# Editing a minibinder against a YCII-related domain-containing protein

The binding site on this YCII-related domain-containing protein posed a problem of mixed chemistry. Aromatic and aliphatic side chains lay beside exposed backbone groups and charged residues, most of them acidic. An 88-residue helical minibinder had to cover the nonpolar surface while accommodating its polar neighbors. All structures and binding effects described here were inferred by computation, and none was measured.

Target sequence: MRYVVLIAYKPWDWEHADEATQQEYFEAHRAFEKYVEERGGRIDGAALAGTDLATTVRHGDDGPVVTDGPFVELTEQIGGYYDVELPDLDAAIEAAKLLPRSYTLEIRPTVKIEGYSDA

Starting binder sequence: SSSRALRLLIRRAFFIMQMILQGMPKEQRYRIYRAQARVRRTGSLEAARDLLDLAESLRGSSRSARMLYRQAQRFYEEIRAELARLGQ

Backbone model:
Amino acid sequence: MRYVVLIAYKPWDWEHADEATQQEYFEAHRAFEKYVEERGGRIDGAALAGTDLATTVRHGDDGPVVTDGPFVELTEQIGGYYDVELPDLDAAIEAAKLLPRSYTLEIRPTVKIEGYSDA
Amino acid sequence: SSSRALRLLIRRAFFIMQMILQGMPKEQRYRIYRAQARVRRTGSLEAARDLLDLAESLRGSSRSARMLYRQAQRFYEEIRAELARLGQ
Repeated sequence: MRYVVLIAYKPWDWEHADEATQQEYFEAHRAFEKYVEERGGRIDGAALAGTDLATTVRHGDDGPVVTDGPFVELTEQIGGYYDVELPDLDAAIEAAKLLPRSYTLEIRPTVKIEGYSDA
Repeated sequence: SSSRALRLLIRRAFFIMQMILQGMPKEQRYRIYRAQARVRRTGSLEAARDLLDLAESLRGSSRSARMLYRQAQRFYEEIRAELARLGQ
């Protein structure tokens, strides 16, 4: 099953993070990727720019409206995602537990829609 | 040409850099994003060197820029080692 793992976190002052903290994050992402690889899964994903670079488009009663910022202001901001192939939700949960404790992880199965191409 | 291991190395390193980049001005972030895009597209040591040189040029501007430079150094050494393992 293909899962999207949304990565959310509160804004964090990296100016005060030391090398040990940076290494912990690096090792956590490595452990996640290894877990998925060991189960034959594909791994894709991206980090997202901060919400100060977000743009929102809404279709209003008087036509499209374009605003700066995310579509909703949240205490935790979406900062990245993984797109992974894993056997089931239990495997996806175990993989997500390996990511840094500062992250909130939302796991969603993807749905194949007839007539759409993944190419 | 990229391998699966090389693509995962790049992705992992750039996740960490994004955490640091949030502490930097927009103009600096856009410059780094363009350099990172070249690394993703090419998988080349030359692109990784260009990213490192850019990070070095920015390192005096803030603590976040210094931290980014240290991560770019680590990434450069890791990608160099991986490309050598692949015979490239």

In the starting model, binder helix 1 ran across the site, helix 2 lay against target A49, D52 and L53, and helix 4 met the target between W14 and F26. This design served as the first lead.

## Candidate 1: L8->I + I16->P

Both edits fell in helix 1, where L8 rested on target E37 and I43, and I16 on target Y25 and F26. The candidate was predicted to perform on par with the current lead and was not kept.

I8 made no stable contact, P16 touched only target F26, and binder R4 and R11 lost their hydrogen bonds to the target backbone. Proline also tends to disrupt helices, so the structure did not explain the absence of a penalty.

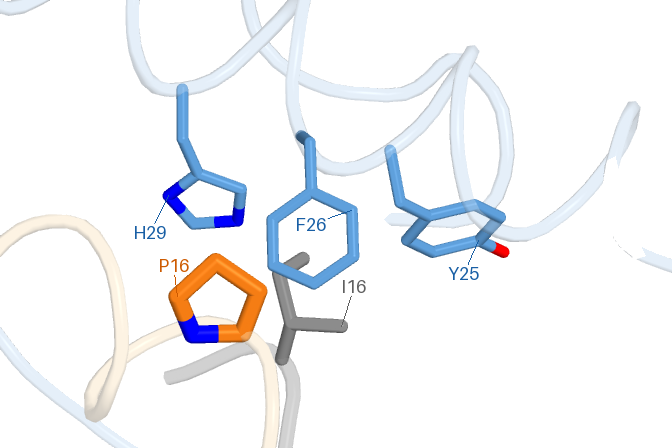
I16->P beside target Y25, F26 and H29, with the old side chain in gray, the new one in orange and target residues in blue. Here and below, any dashes link polar atoms that lie close in one sampled model; a bond that most other predictions lack is treated as absent in the text.

## Candidate 2: M19->L

M19, in helix 1, sat among the aromatic target residues Y9, W14 and Y103. Introducing leucine raised the predicted affinity, and this candidate became the current lead.

L19 kept target Y9 and W14 and exchanged Y103 for Y25. Leucine is branched and less flexible than methionine, and it may have fitted these rings at a lower cost in conformational freedom.

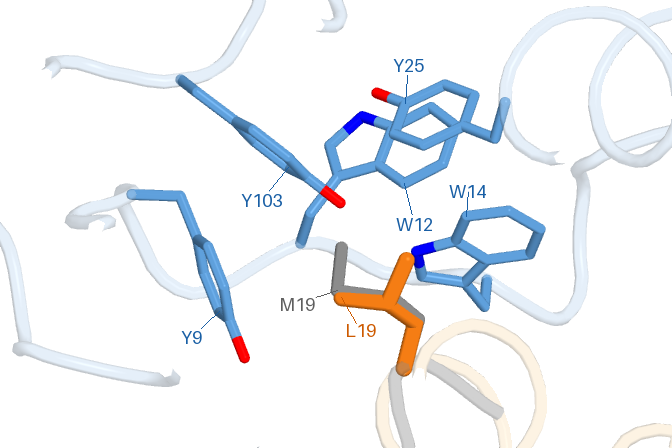
M19->L among target Y9, W12, W14, Y25 and Y103.

## Candidate 3: R12->D

R12, in helix 1, lay against target F26, H29 and the like-charged R30, and formed a salt bridge with target E33. With aspartate, modelled binding was greatly weakened relative to the current lead, and the edit was dropped.

The binder could not be placed reliably, so no new contacts could be read. Repulsion between the new carboxylate and target E33 was one possible cause.

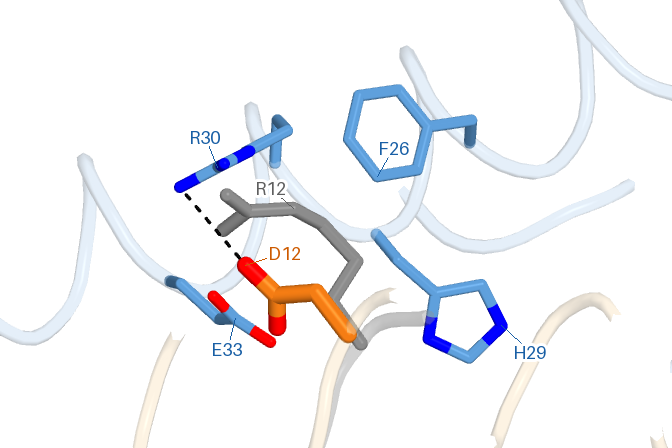
R12->D with target F26, H29, R30 and E33.

## Candidate 4: R12->A

The same arginine, with its bridge to target E33 and contacts with F26, H29 and R30, was cut back to a methyl group. This variant was predicted to perform far better than the current lead and replaced it.

A12 touched target F26 and R30, binder L9 now reached both as well, and binder L8 gained contact with target E33. The small side chain probably let the helix settle closer and relieved repulsion from target R30, outweighing the lost salt bridge.

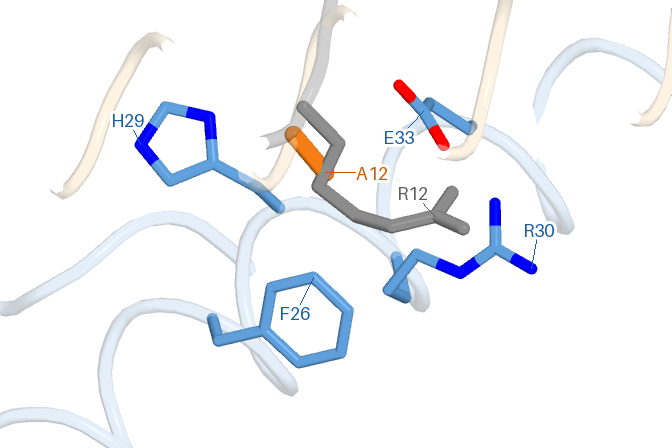
R12->A with target F26, H29, R30 and E33.

## Candidate 5: Q18->E

Q18, in helix 1, lay on target A47 and L48 and hydrogen-bonded to the L48 backbone. Introducing glutamate left the computed affinity about the same, and the current lead stood.

E18 kept the packing but lost the hydrogen bond, while binder Q22 gained a contact with target G50 and a hydrogen bond to target Q77. These changes may have offset each other.

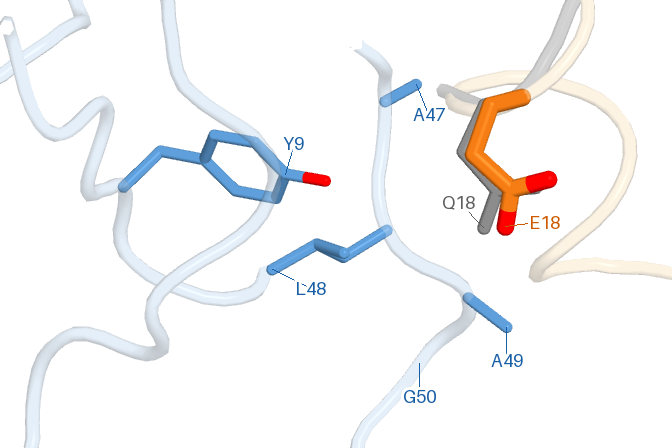
Q18->E near target Y9, A47, L48, A49 and G50.

## Candidate 6: A12->R + L19->F

A12 contacted target F26 and R30, and L19 contacted target Y9, W14 and Y25. With both enlarged, predicted binding was much weaker than for the current lead, and neither edit was retained.

R12 recovered its salt bridge with target E33, but binder L9 came away from target F26 and R30. F19 added target Y103 to the contacts leucine had made. Reversing the earlier alanine edit could have accounted for the loss, leaving the effect of phenylalanine unresolved.

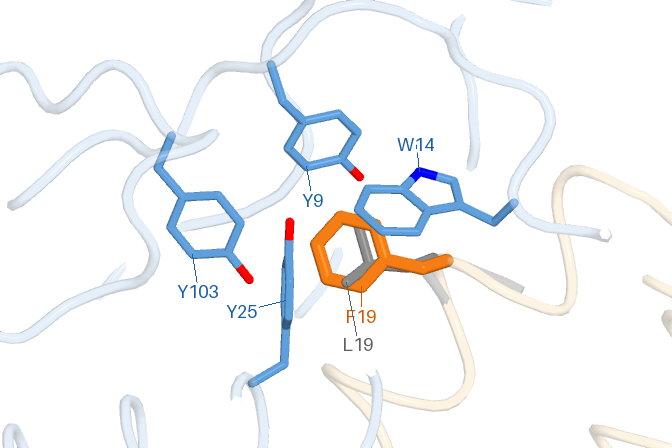
L19->F among target Y9, W14, Y25 and Y103.

## Candidate 7: L8->S + Q18->E

In the current lead, L8 rested on target E33 and I43, while Q18 touched target A47 and bonded to the L48 backbone. The double variant performed better in the prediction, and both edits were carried forward.

S8 hydrogen-bonded to target R30 and E33, and E18 kept only its packing. Binder R11 moved its salt bridge from target D44 to E33 and lost its bond to the target G45 backbone. Because Q18->E alone had been neutral, the gain probably depended on serine, whose small hydroxyl-bearing side chain suited these charged neighbors.

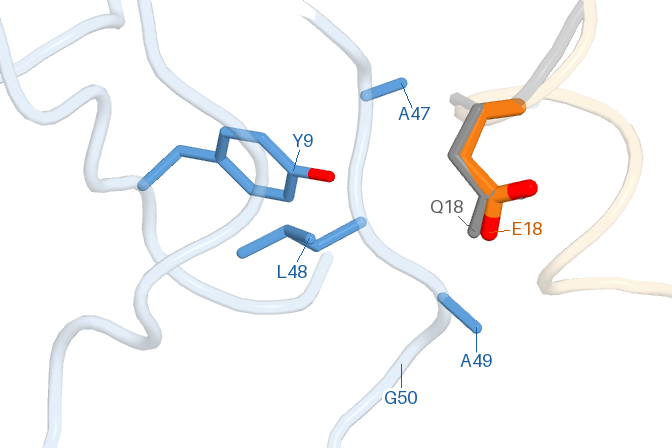
Q18->E beside target Y9 and the stretch from A47 to G50.

## Candidate 8: A12->R

A12, still against target F26 and R30, was returned to arginine, this time as a single edit. The change lowered the predicted affinity and was discarded.

R12 reached target H29 and E33 without forming a salt bridge, and its charge lay close to target R30, which lost its hydrogen bond with binder S8. Crowding and repulsion were again the likely causes.

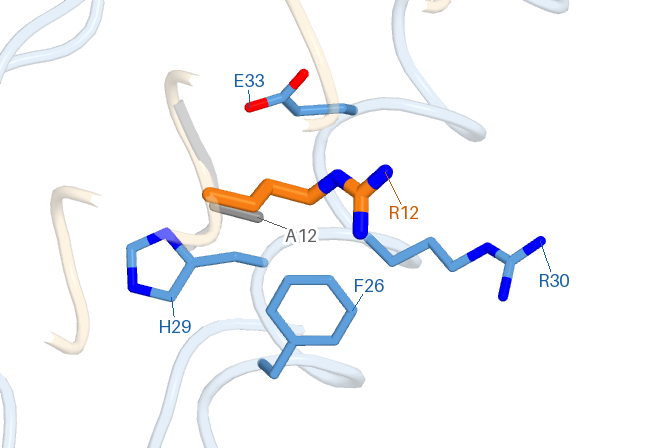
A12->R with target F26, H29, R30 and E33.

## Candidate 9: S8->D + F15->M

S8 bonded to target R30 and E33, while F15, farther along helix 1, nestled among target I7, H29, A46, A47 and Y82. Modelled binding was essentially unchanged relative to the current lead, which was retained.

D8 lost serine's hydrogen bonds and sat near the acidic target E33 and E37, and M15 kept all of phenylalanine's partners except target I7. New contacts from binder R4, L9 and R11 may have compensated, although the edits could not be judged separately.

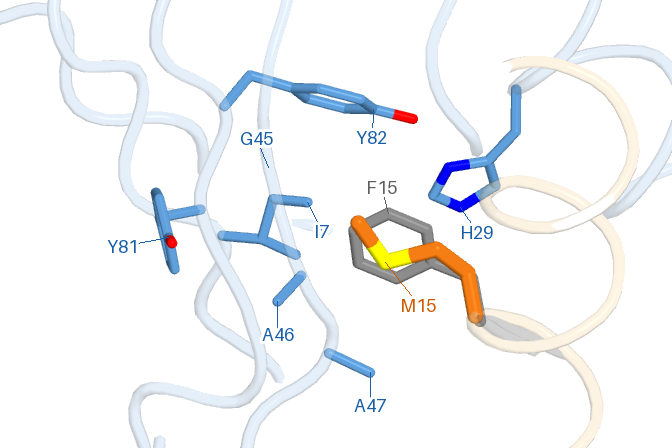
F15->M among target I7, H29, G45, A46, A47, Y81 and Y82.

## Candidate 10: E18->K

This edit reversed the charge of E18, which lay on target A47 and L48. The variant was predicted to perform about as well as the current lead and was not adopted.

K18 kept that packing and hydrogen-bonded to target Y9 and the L48 backbone, while binder Q22 switched its bond from target Y9 to the G50 backbone. The similar results with glutamine, glutamate and lysine suggested that charge mattered little here.

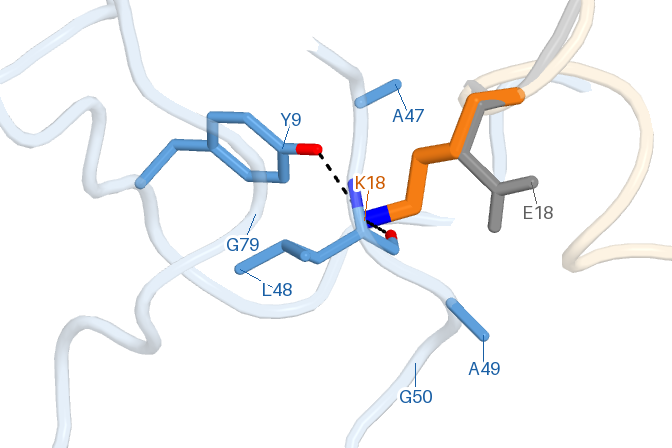
E18->K near target Y9, A47, L48, A49, G50 and G79.

## Candidate 11: Y30->L

Y30, in helix 2, leaned on target L53. Introducing leucine roughly preserved the expected affinity, and the current lead stayed in place.

L30 also touched target L53, suggesting that this nonpolar contact did not require an aromatic ring.

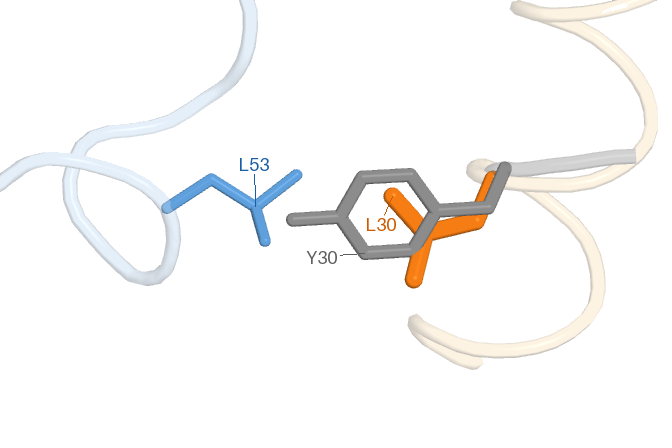
Y30->L beside target L53.

## Candidate 12: R11->Y + Y30->L

R11, in helix 1, ran along target I43 and G45 and formed a salt bridge with target E33, while Y30 touched target L53. Computed binding was weakened relative to the current lead, and the pair was set aside.

L30 kept its contact, whereas Y11 touched target E33 and G45 but lost I43 and the salt bridge. Since Y30->L alone had been neutral, tyrosine was the likelier cause, perhaps because a rigid ring followed this surface less well than a flexible chain.

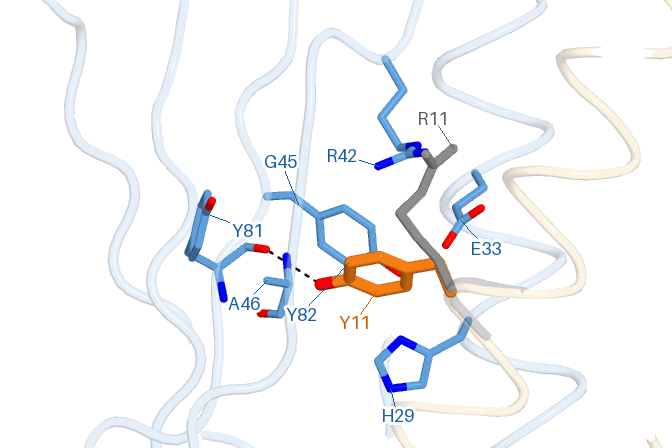
R11->Y near target H29, E33, R42, G45, A46, Y81 and Y82.

## Candidate 13: K26->R

K26, in helix 2, contacted the target loop residues D52 and L53. The arginine variant was predicted to perform on par with the current lead and was not kept.

R26 touched only target L53, so the contact with D52 appeared to contribute little.

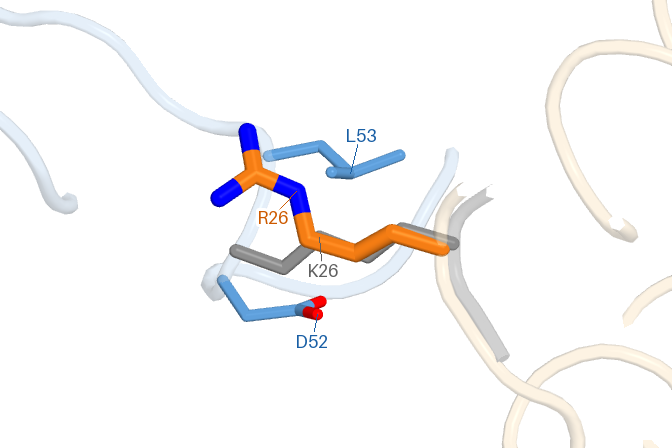
K26->R beside target D52 and L53.

## Candidate 14: A12->Y + K26->F

Aromatic residues replaced A12, which faced target F26 and R30, and K26, which faced target D52 and L53. Together they sharply lowered the predicted affinity, and both were dropped.

Y12 contacted target F26 and H29 and hydrogen-bonded to R30, but binder S8 lost its bond to that arginine. Binder L9 left target F26, and binder R74 lost its salt bridge with target E19. The new phenylalanine touched only target L53. Bulk at position 12 was a plausible cause, although neither edit was tested alone.

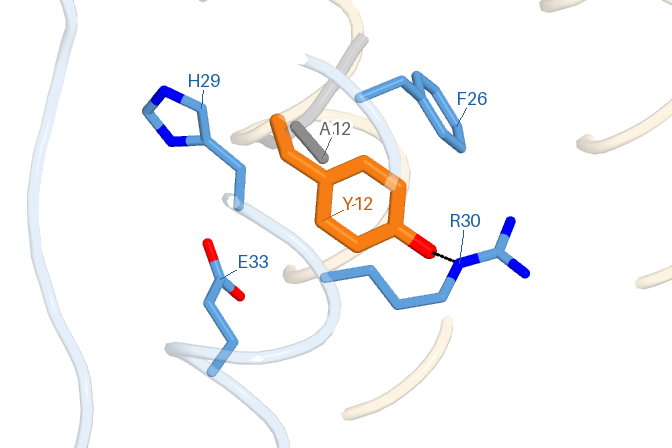
A12->Y with target F26, H29, R30 and E33.

## Candidate 15: A13->Y

A13, in helix 1, only grazed target F26. With tyrosine, modelled binding was about unchanged, and the current lead stood.

Y13 settled against target F26 as binder L9 lost contact with it, so one interaction seemed to replace another.

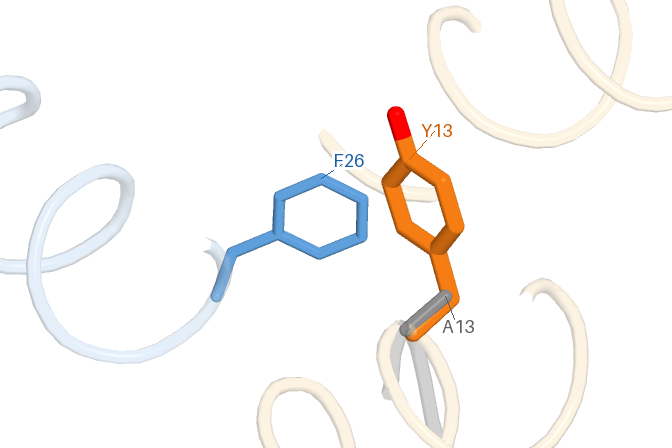
A13->Y beside target F26.

## Candidate 16: R11->M + E78->L

R11 bridged to target E33 and touched I43 and G45, while E78, in helix 4, rested on target F26. The variant was predicted to perform much like the current lead and was not adopted.

M11 lay along target E33, D44 and G45, and L78 stayed on target F26. The salt bridges of binder R11 and R74 were both lost. A flexible, uncharged chain may have sufficed at position 11, unless L78 masked a penalty.

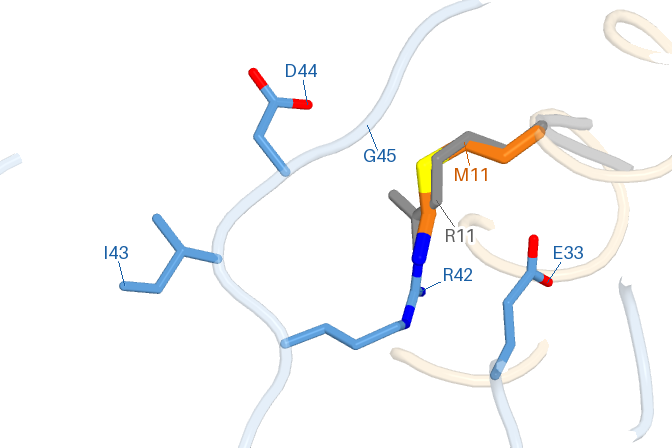
R11->M near target E33, R42, I43, D44 and G45.

## Final design: L8->S + R12->A + Q18->E + M19->L

Candidate 7 was the best design overall. It was predicted to bind far better than the starting binder, and its interface was modelled with confidence.

Final binder sequence: SSSRALRSLIRAAFFIMELILQGMPKEQRYRIYRAQARVRRTGSLEAARDLLDLAESLRGSSRSARMLYRQAQRFYEEIRAELARLGQ

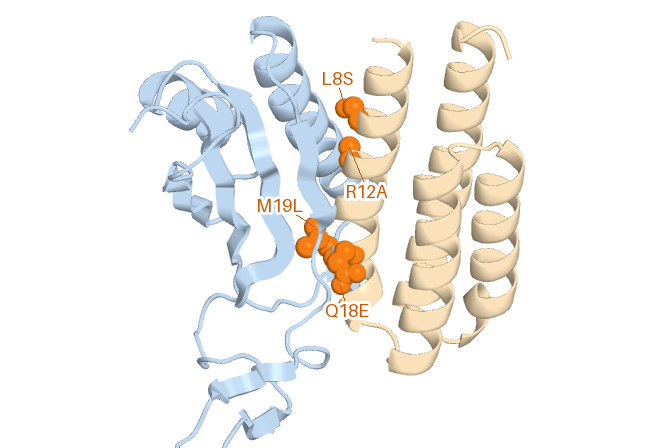
The final complex, with the target in pale blue, the binder in pale orange and side chains that differ from the start as orange spheres.

## What the predictions favored

Helix 1 carried the core of the interface. Binder F15, I16, L19 and I20 covered the target's nonpolar surface, with leucine preferred over methionine at position 19. The strongest preference was for a small side chain at position 12, facing target F26 and R30. Nearby, the predictions favored serine at position 8, able to bond to target R30 and E33, and a long, flexible residue at position 11, although both inferences rested on paired edits.

Position 18 accepted neutral, acidic and basic side chains, and position 13 accepted tyrosine. Helices 2 and 4 supplied flanking contacts, and single edits at binder positions 26 and 30 made little difference. The predictions argued against arginine or aspartate at position 12 and, less directly, against tyrosine at position 11 or 12. On this surface, they favored a close fit of the helix over a salt bridge made by a crowded side chain.